# Substitutions in a minibinder against a Cro/CI family regulator

The target is a Cro/CI family transcriptional regulator from Halomonadaceae.

Target sequence: MKKRHDGLLDWIKQASDEQISSTGTTRAYLKQIGYGNKVASPQIAVKVELASSGRVTRRGLRPDDWYVIWPELTASDSPPSNTPKLTPRQTPATTA

Starting binder sequence: NNDSPDEIALRSAVAYDMLQDLVARAESGLPEGSPGALRMERDLVRALRQLPRSVARAILRSMRRLASSPRGRRVVDRIARRALQ

Computed backbone of the complex, before any changes:
Amino acid sequence: MKKRHDGLLDWIKQASDEQISSTGTTRAYLKQIGYGNKVASPQIAVKVELASSGRVTRRGLRPDDWYVIWPELTASDSPPSNTPKLTPRQTPATTA
Amino acid sequence: NNDSPDEIALRSAVAYDMLQDLVARAESGLPEGSPGALRMERDLVRALRQLPRSVARAILRSMRRLASSPRGRRVVDRIARRALQ
């Protein structure tokens, strides 16, 4: 299923040539990913996250399978992973 | 060291790509014992051994679950036996 990635497209517009080069691919290929015509490979997804300083996340670039590739992220999920609703605690949830 | 979270993330990506490719090849009916296939399997086992054991195990378990045929699952099981002992 193709999905437009507006955050990636916005980042591509502002990214320097050095930042694009660091992803190991080209502006044109990254645009194809942003339009939903290509899916970022796992390696490109990591490198875009690094080059964008986290503005574009590998989880966002591969929403259907990031947890397969990077299982270590399931323990931290994301900055809001510590919200009370993320992993409801059955026993300690008696804190009423 | 190259054990930073960023380096682990890159190594996981490489291992996943190699594993997915091997499974797809097996599920499309390509020969499993060709010299190229055996080299890919060796390189994948090495790549998985360079990851934390828990990460490698999780990737292998997930790929086994995602494999669409017994042929793909056999590849994952073979790689897991070599990479995880």

All structures and effects on binding described here come from computational prediction, not from laboratory measurement.

## L66R

Binder L66, in helix 3, rests against target V68. Could arginine here give the binder a tighter hold on the target?

No, the predicted hold stays similar, and the starting design remains the parent. R66 only grazes target V68, and binder Y16 loses its contact with target P42. Neither of the original contacts seems essential.

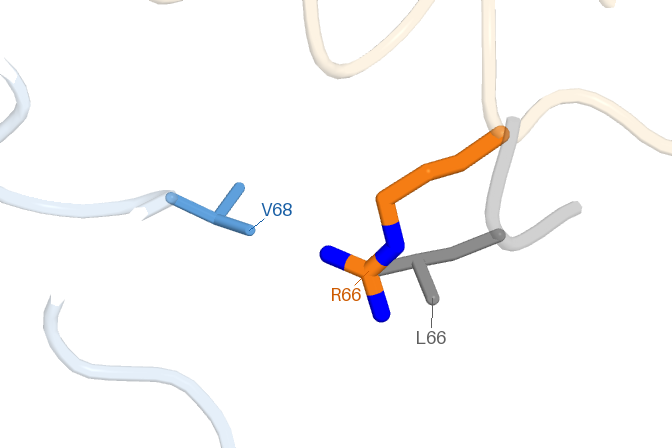
L66R beside target V68, with the old side chain in gray, the new one in orange and the target in blue. Each close-up shows one of several predicted models, with close polar atoms joined by dashes; the discussion ignores those that don't recur across predictions.

## A13W

Binder A13, in helix 1, sits against target P42 and Q43. Would tryptophan in its place make the binder better?

Probably not; it looks far worse in the prediction. The mutant has no reliable placement on the target, likely because the bulky indole cannot fit where a methyl group sat.

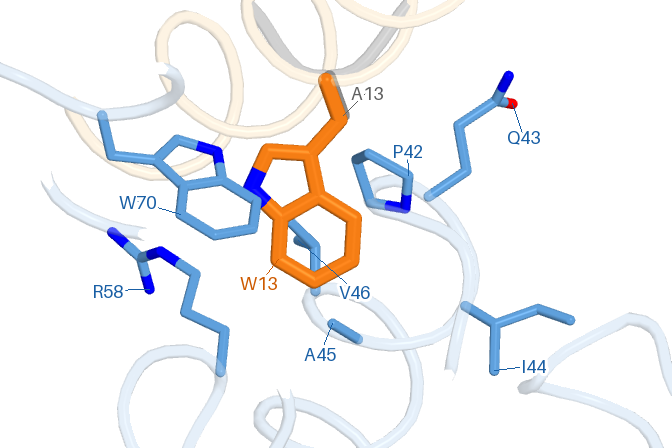
A13W laid onto the parent's pose, with target P42, Q43, V46 and W70 among the residues drawn.

## A58S

Binder A58, in helix 3, touches target P71. True or false: serine here strengthens binding to the target.

False; predicted binding is essentially unchanged, so alanine stays. S58 keeps the contact with target P71 and adds a hydrogen bond to the backbone of target V68. That bond may only repay the cost of taking the hydroxyl out of water.

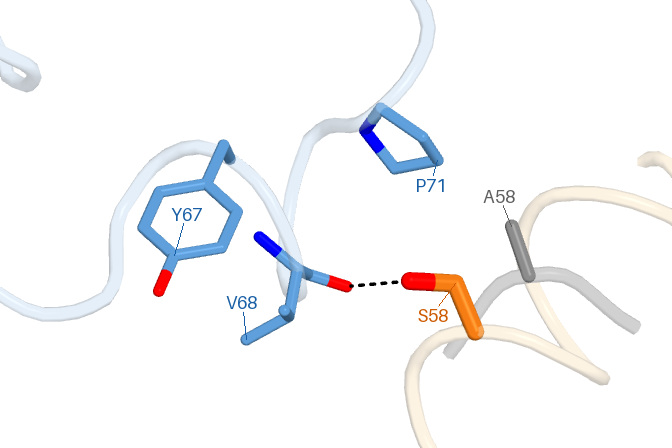
A58S with target Y67, V68 and P71.

## A9E

Binder A9, in helix 1, lies against target V46 and makes a backbone hydrogen bond to target W70. Could glutamate tighten the binder's hold?

No, a much looser hold is predicted, with no dependable bound arrangement. A long, charged side chain probably finds neither room nor enough water where the helix approaches the target so closely.

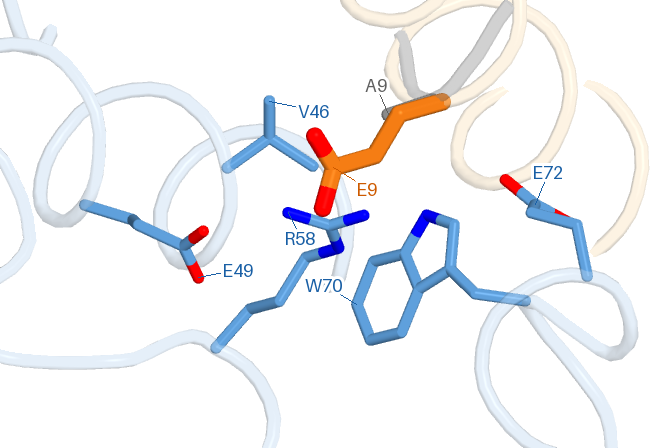
A9E overlaid on the parent's pose, with target V46, E49, R58, W70 and E72.

## D17L

Binder D17, in helix 1, touches target P42 and hydrogen-bonds to target Q43. Would leucine make the binder better?

Probably not; the modelled mutant looks worse, and its position on the target becomes uncertain. Leucine's side chain cannot form hydrogen bonds, so losing the polar link to target Q43 is a plausible cause.

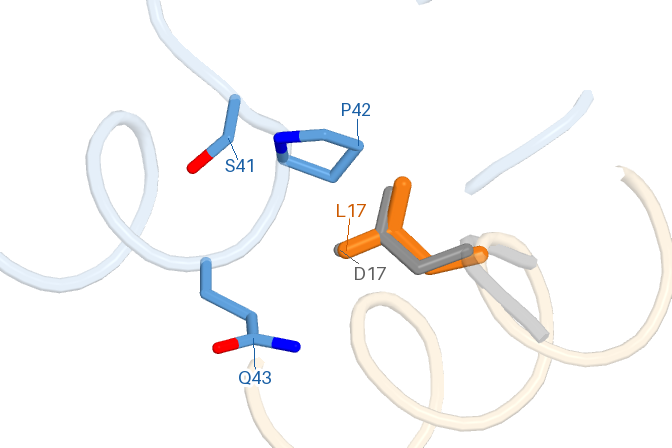
D17L with target S41, P42 and Q43.

## A9I

Binder A9 meets target V46 while its backbone bonds to target W70. True or false: isoleucine at this position strengthens binding.

False; computed binding gets far weaker, and no convincing complex forms. Since hydrophobic isoleucine fails as charged glutamate does, size is the likely shared problem.

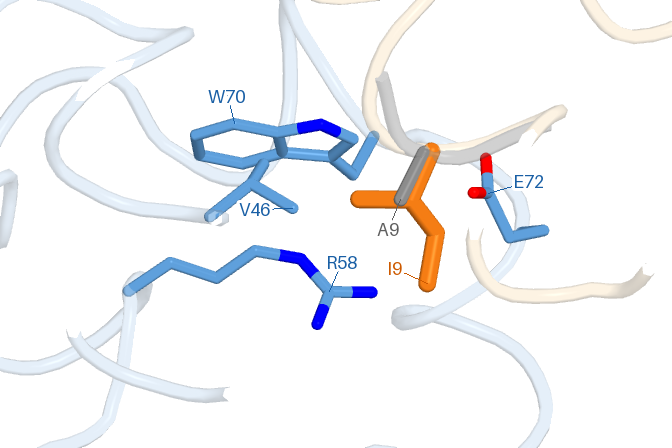
A9I superimposed on the parent's pose, with target V46, R58, W70 and E72.

## A13G

Glycine removes the methyl group of binder A13, which adjoins target P42 and Q43. Could this substitution give a tighter hold?

No, the hold is expected to be far looser. The mutant cannot be placed with any certainty. Crowding cannot explain this, but glycine may leave a gap at the interface and make helix 1 less stable.

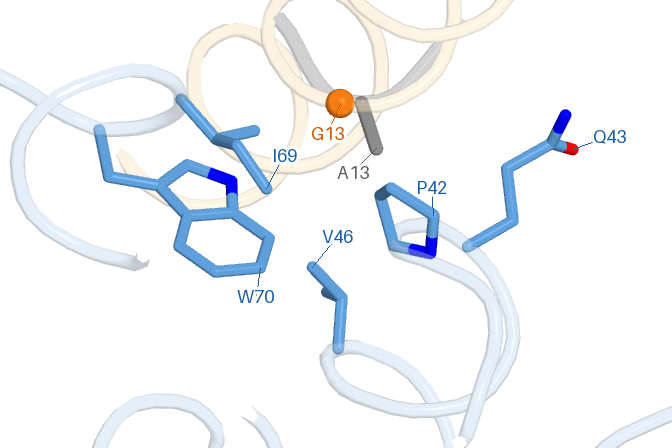
A13G laid onto the parent's pose, with target P42, Q43, V46, I69 and W70.

## A13F

Phenylalanine puts an aromatic ring where binder A13 meets target P42 and Q43. Would it make the binder better?

Probably not; the prediction is far worse, with no trustworthy binding geometry. Although smaller than tryptophan, phenylalanine presumably still keeps helix 1 from seating.

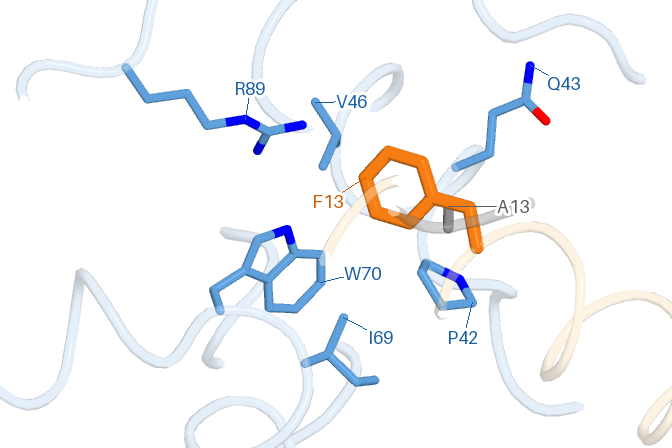
A13F with target P42, Q43, V46, I69, W70 and R89.

## S62D

Binder S62, in helix 3, lies against target V68. True or false: aspartate here strengthens binding.

False; binding is predicted to weaken greatly. No well-defined complex emerges, perhaps because a larger, charged group is costly to bury against a nonpolar valine.

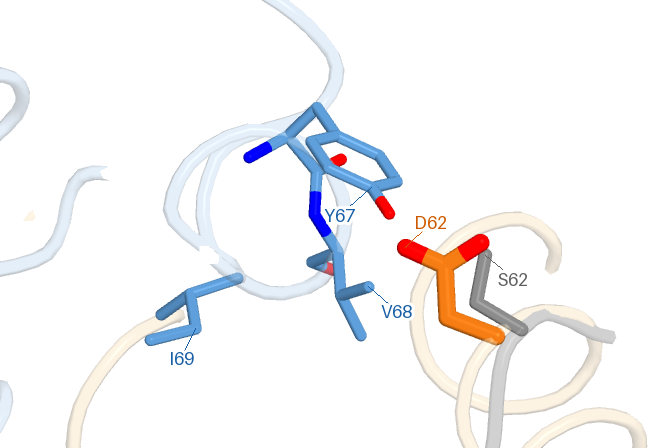
S62D overlaid on the parent's pose, with target Y67, V68 and I69.

## Y16A

Binder Y16, in helix 1, nestles among target P42, V68 and I69 and hydrogen-bonds to target D65. Could trimming it to alanine tighten the hold?

No, the modelled hold is far looser, and the binder's placement becomes unreliable. Alanine lacks both the ring that covers this nonpolar patch and the hydroxyl suited to target D65. Either loss could matter, and this mutant does not separate them.

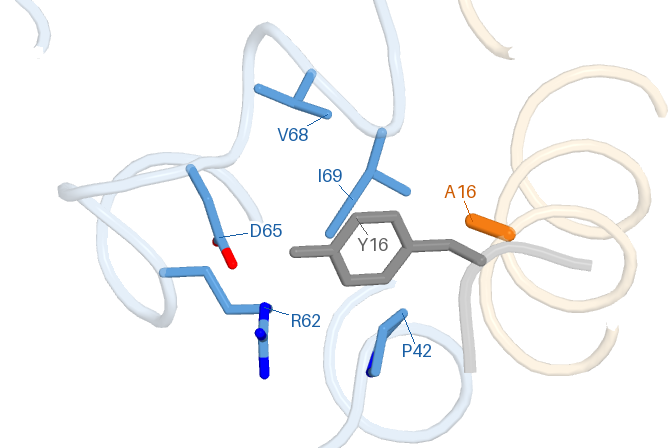
Y16A with target P42, R62, D65, V68 and I69.

## D6A

Binder D6, early in helix 1, contacts target L50. Would alanine make the binder better?

Probably, yes. Predicted binding improves, and this mutant becomes the parent. A6 still touches target L50, so the gain likely reflects a better chemical match: a methyl group suits leucine more than a carboxylate does.

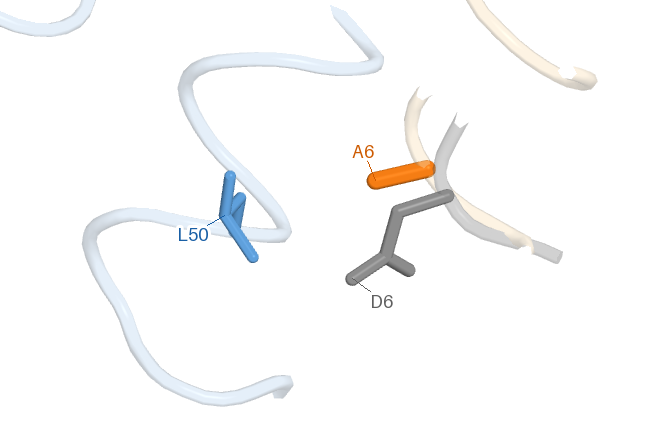
D6A beside target L50.

## I59V

Binder I59, in helix 3, leans on target P71. True or false: shortening it to valine strengthens binding.

False; predicted binding gets weaker, so isoleucine stays. V59 still reaches target P71, binder V55 gains contact with target E72, and binder Y16 loses target P42. That last loss also occurs in L66R without evident harm, so a less snug fit against the target's P71 is the likelier cause.

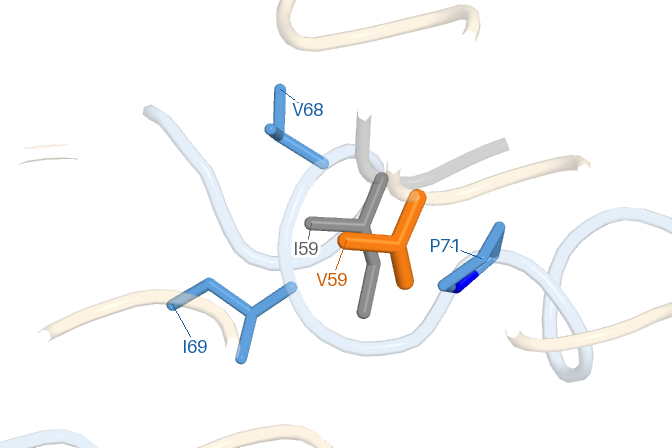
I59V with target V68, I69 and P71.

## D17E

In the current parent, binder D17 touches target P42 but lacks its earlier hydrogen bond to target Q43. Could glutamate give a tighter hold?

Yes, a tighter hold is predicted, and D17E joins D6A in the parent. E17 lies against target P42 and Q43 and hydrogen-bonds to both the backbone and the side chain of that glutamine. The extra methylene appears to bring the carboxylate within better reach of these partners.

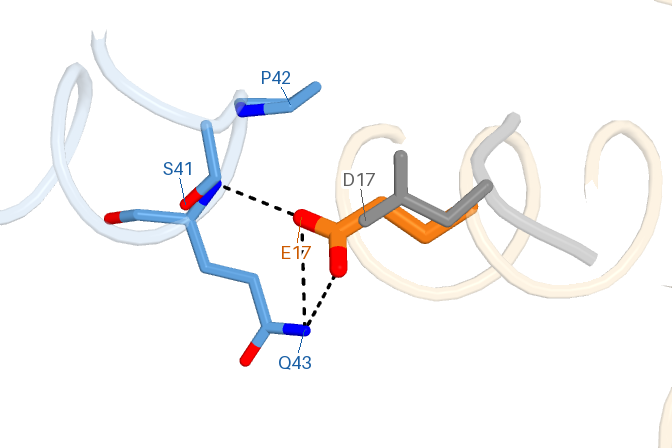
D17E with target S41, P42 and Q43.

## A13Y

Binder A13 still sits against target P42 and Q43 in this parent. Would tyrosine make the binder better?

Probably not; the computed result is far worse, and no credible docking is found. Tyrosine behaves like the other aromatic residues tried here, again suggesting too little space for a ring.

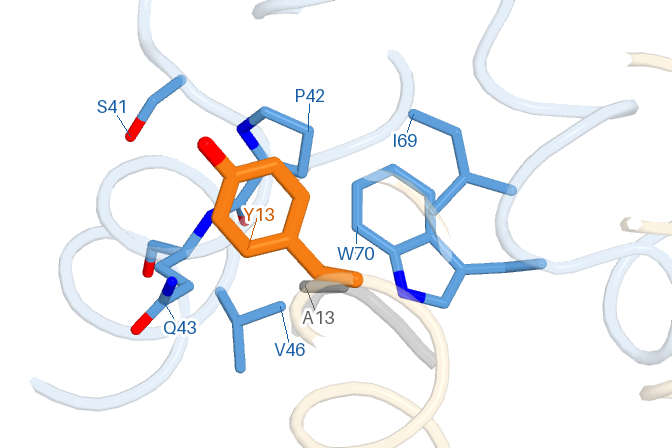
A13Y laid onto the parent's pose, with target S41, P42, Q43, V46, I69 and W70.

## E17K

Binder E17 contacts target P42 and is hydrogen-bonded to target Q43. True or false: lysine here strengthens binding.

False; modelled binding gets much weaker, so glutamate stays. K17 makes no lasting contact with the target, and binder L10 loses touch with target Q43. Lysine reverses the charge and cannot accept hydrogen bonds through its side chain. Together with D17L, this suggests that the site favors an acidic acceptor.

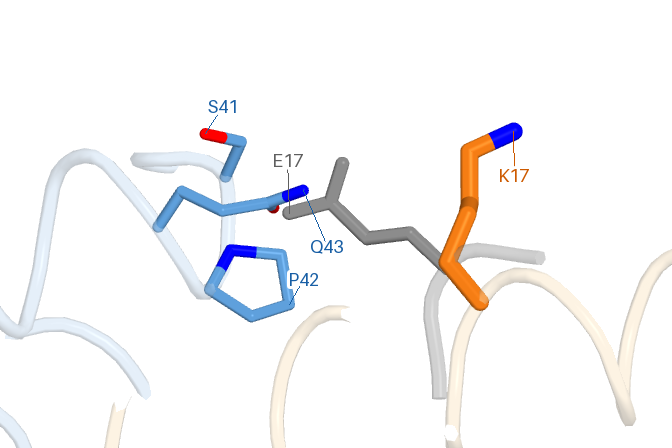
E17K with target S41, P42 and Q43.

## V55I

Binder V55, in helix 3, rests on target P71. Could isoleucine tighten the hold?

Yes, the computed hold is tighter, and V55I is carried into the parent. I55 touches both P71 and E72 of the target, and its extra carbon probably fills the space along this surface more fully.

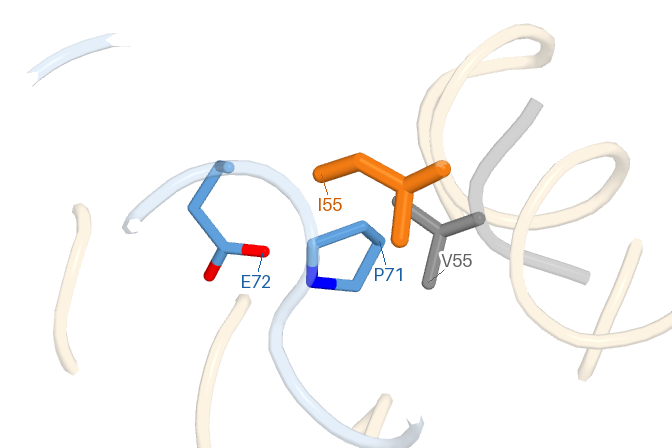
V55I with target P71 and E72.

## D3L and S62G

Binder D3 lies in a loop without consistent target contact, while binder S62 in helix 3 meets target V68. Would leucine at position 3 together with glycine at position 62 make the binder better?

Probably, yes. The pair improves predicted binding, and both substitutions are kept. L3 also has no stable contact, and G62 only brushes target V68, so the contacts do not explain the gain. Glycine might ease crowding, or removing the loop's charge might help, but neither substitution is tested alone.

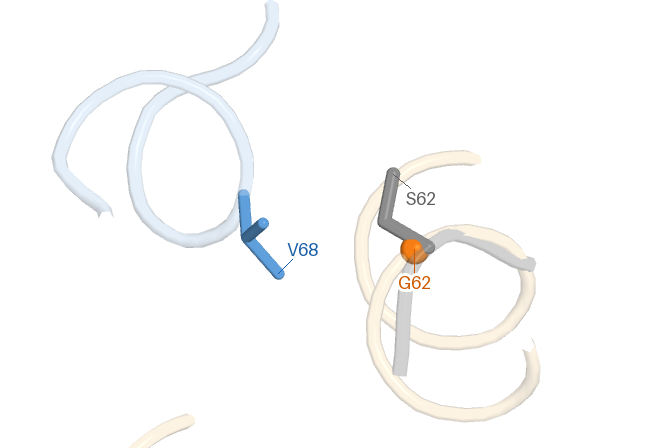
S62G beside target V68, with the previous binder laid onto the new pose.

## The design with D3L, D6A, D17E, V55I and S62G

The best design overall carries these five substitutions. It is predicted to bind far better than the starting design, with a confidently modelled interface.

Final binder sequence: NNLSPAEIALRSAVAYEMLQDLVARAESGLPEGSPGALRMERDLVRALRQLPRSIARAILRGMRRLASSPRGRRVVDRIARRALQ

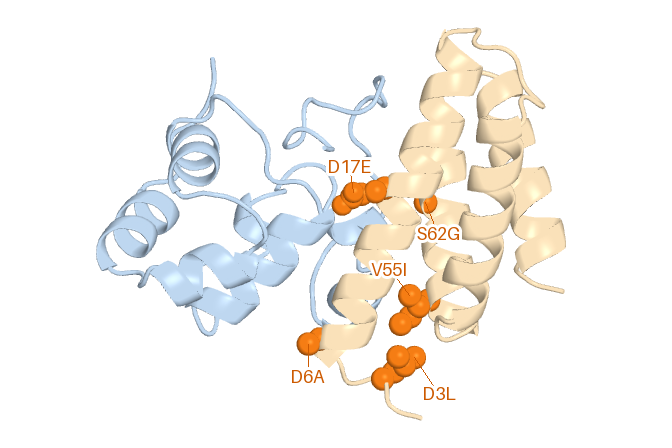
The whole final complex, with the target in pale blue, the binder in pale orange and the side chains that differ from the start as orange spheres.

## What this target wants from a binder

The predictions favor a closely seated helix 1, with alanine at binder position 9 against target V46 and W70, and at position 13 against target P42 and Q43. Binder Y16 spans target P42, V68 and I69 while bonding to target D65. At position 17, glutamate is the best partner tried for target Q43, and at position 6, alanine suits target L50 better than aspartate does. Binder L10 and V14 also line the interface but are untested.

On helix 3, the predictions prefer isoleucine to valine at binder positions 55 and 59, around target P71. Position 58 accepts alanine or serine, and position 66 leucine or arginine. Position 62, facing target V68, favors a small, uncharged residue, with glycine supported only alongside D3L.

For predicted binding, the choices to avoid are larger side chains at binder positions 9 and 13, glycine at 13, removal of the tyrosine side chain at 16, leucine or lysine at 17, valine at 59 and aspartate at 62.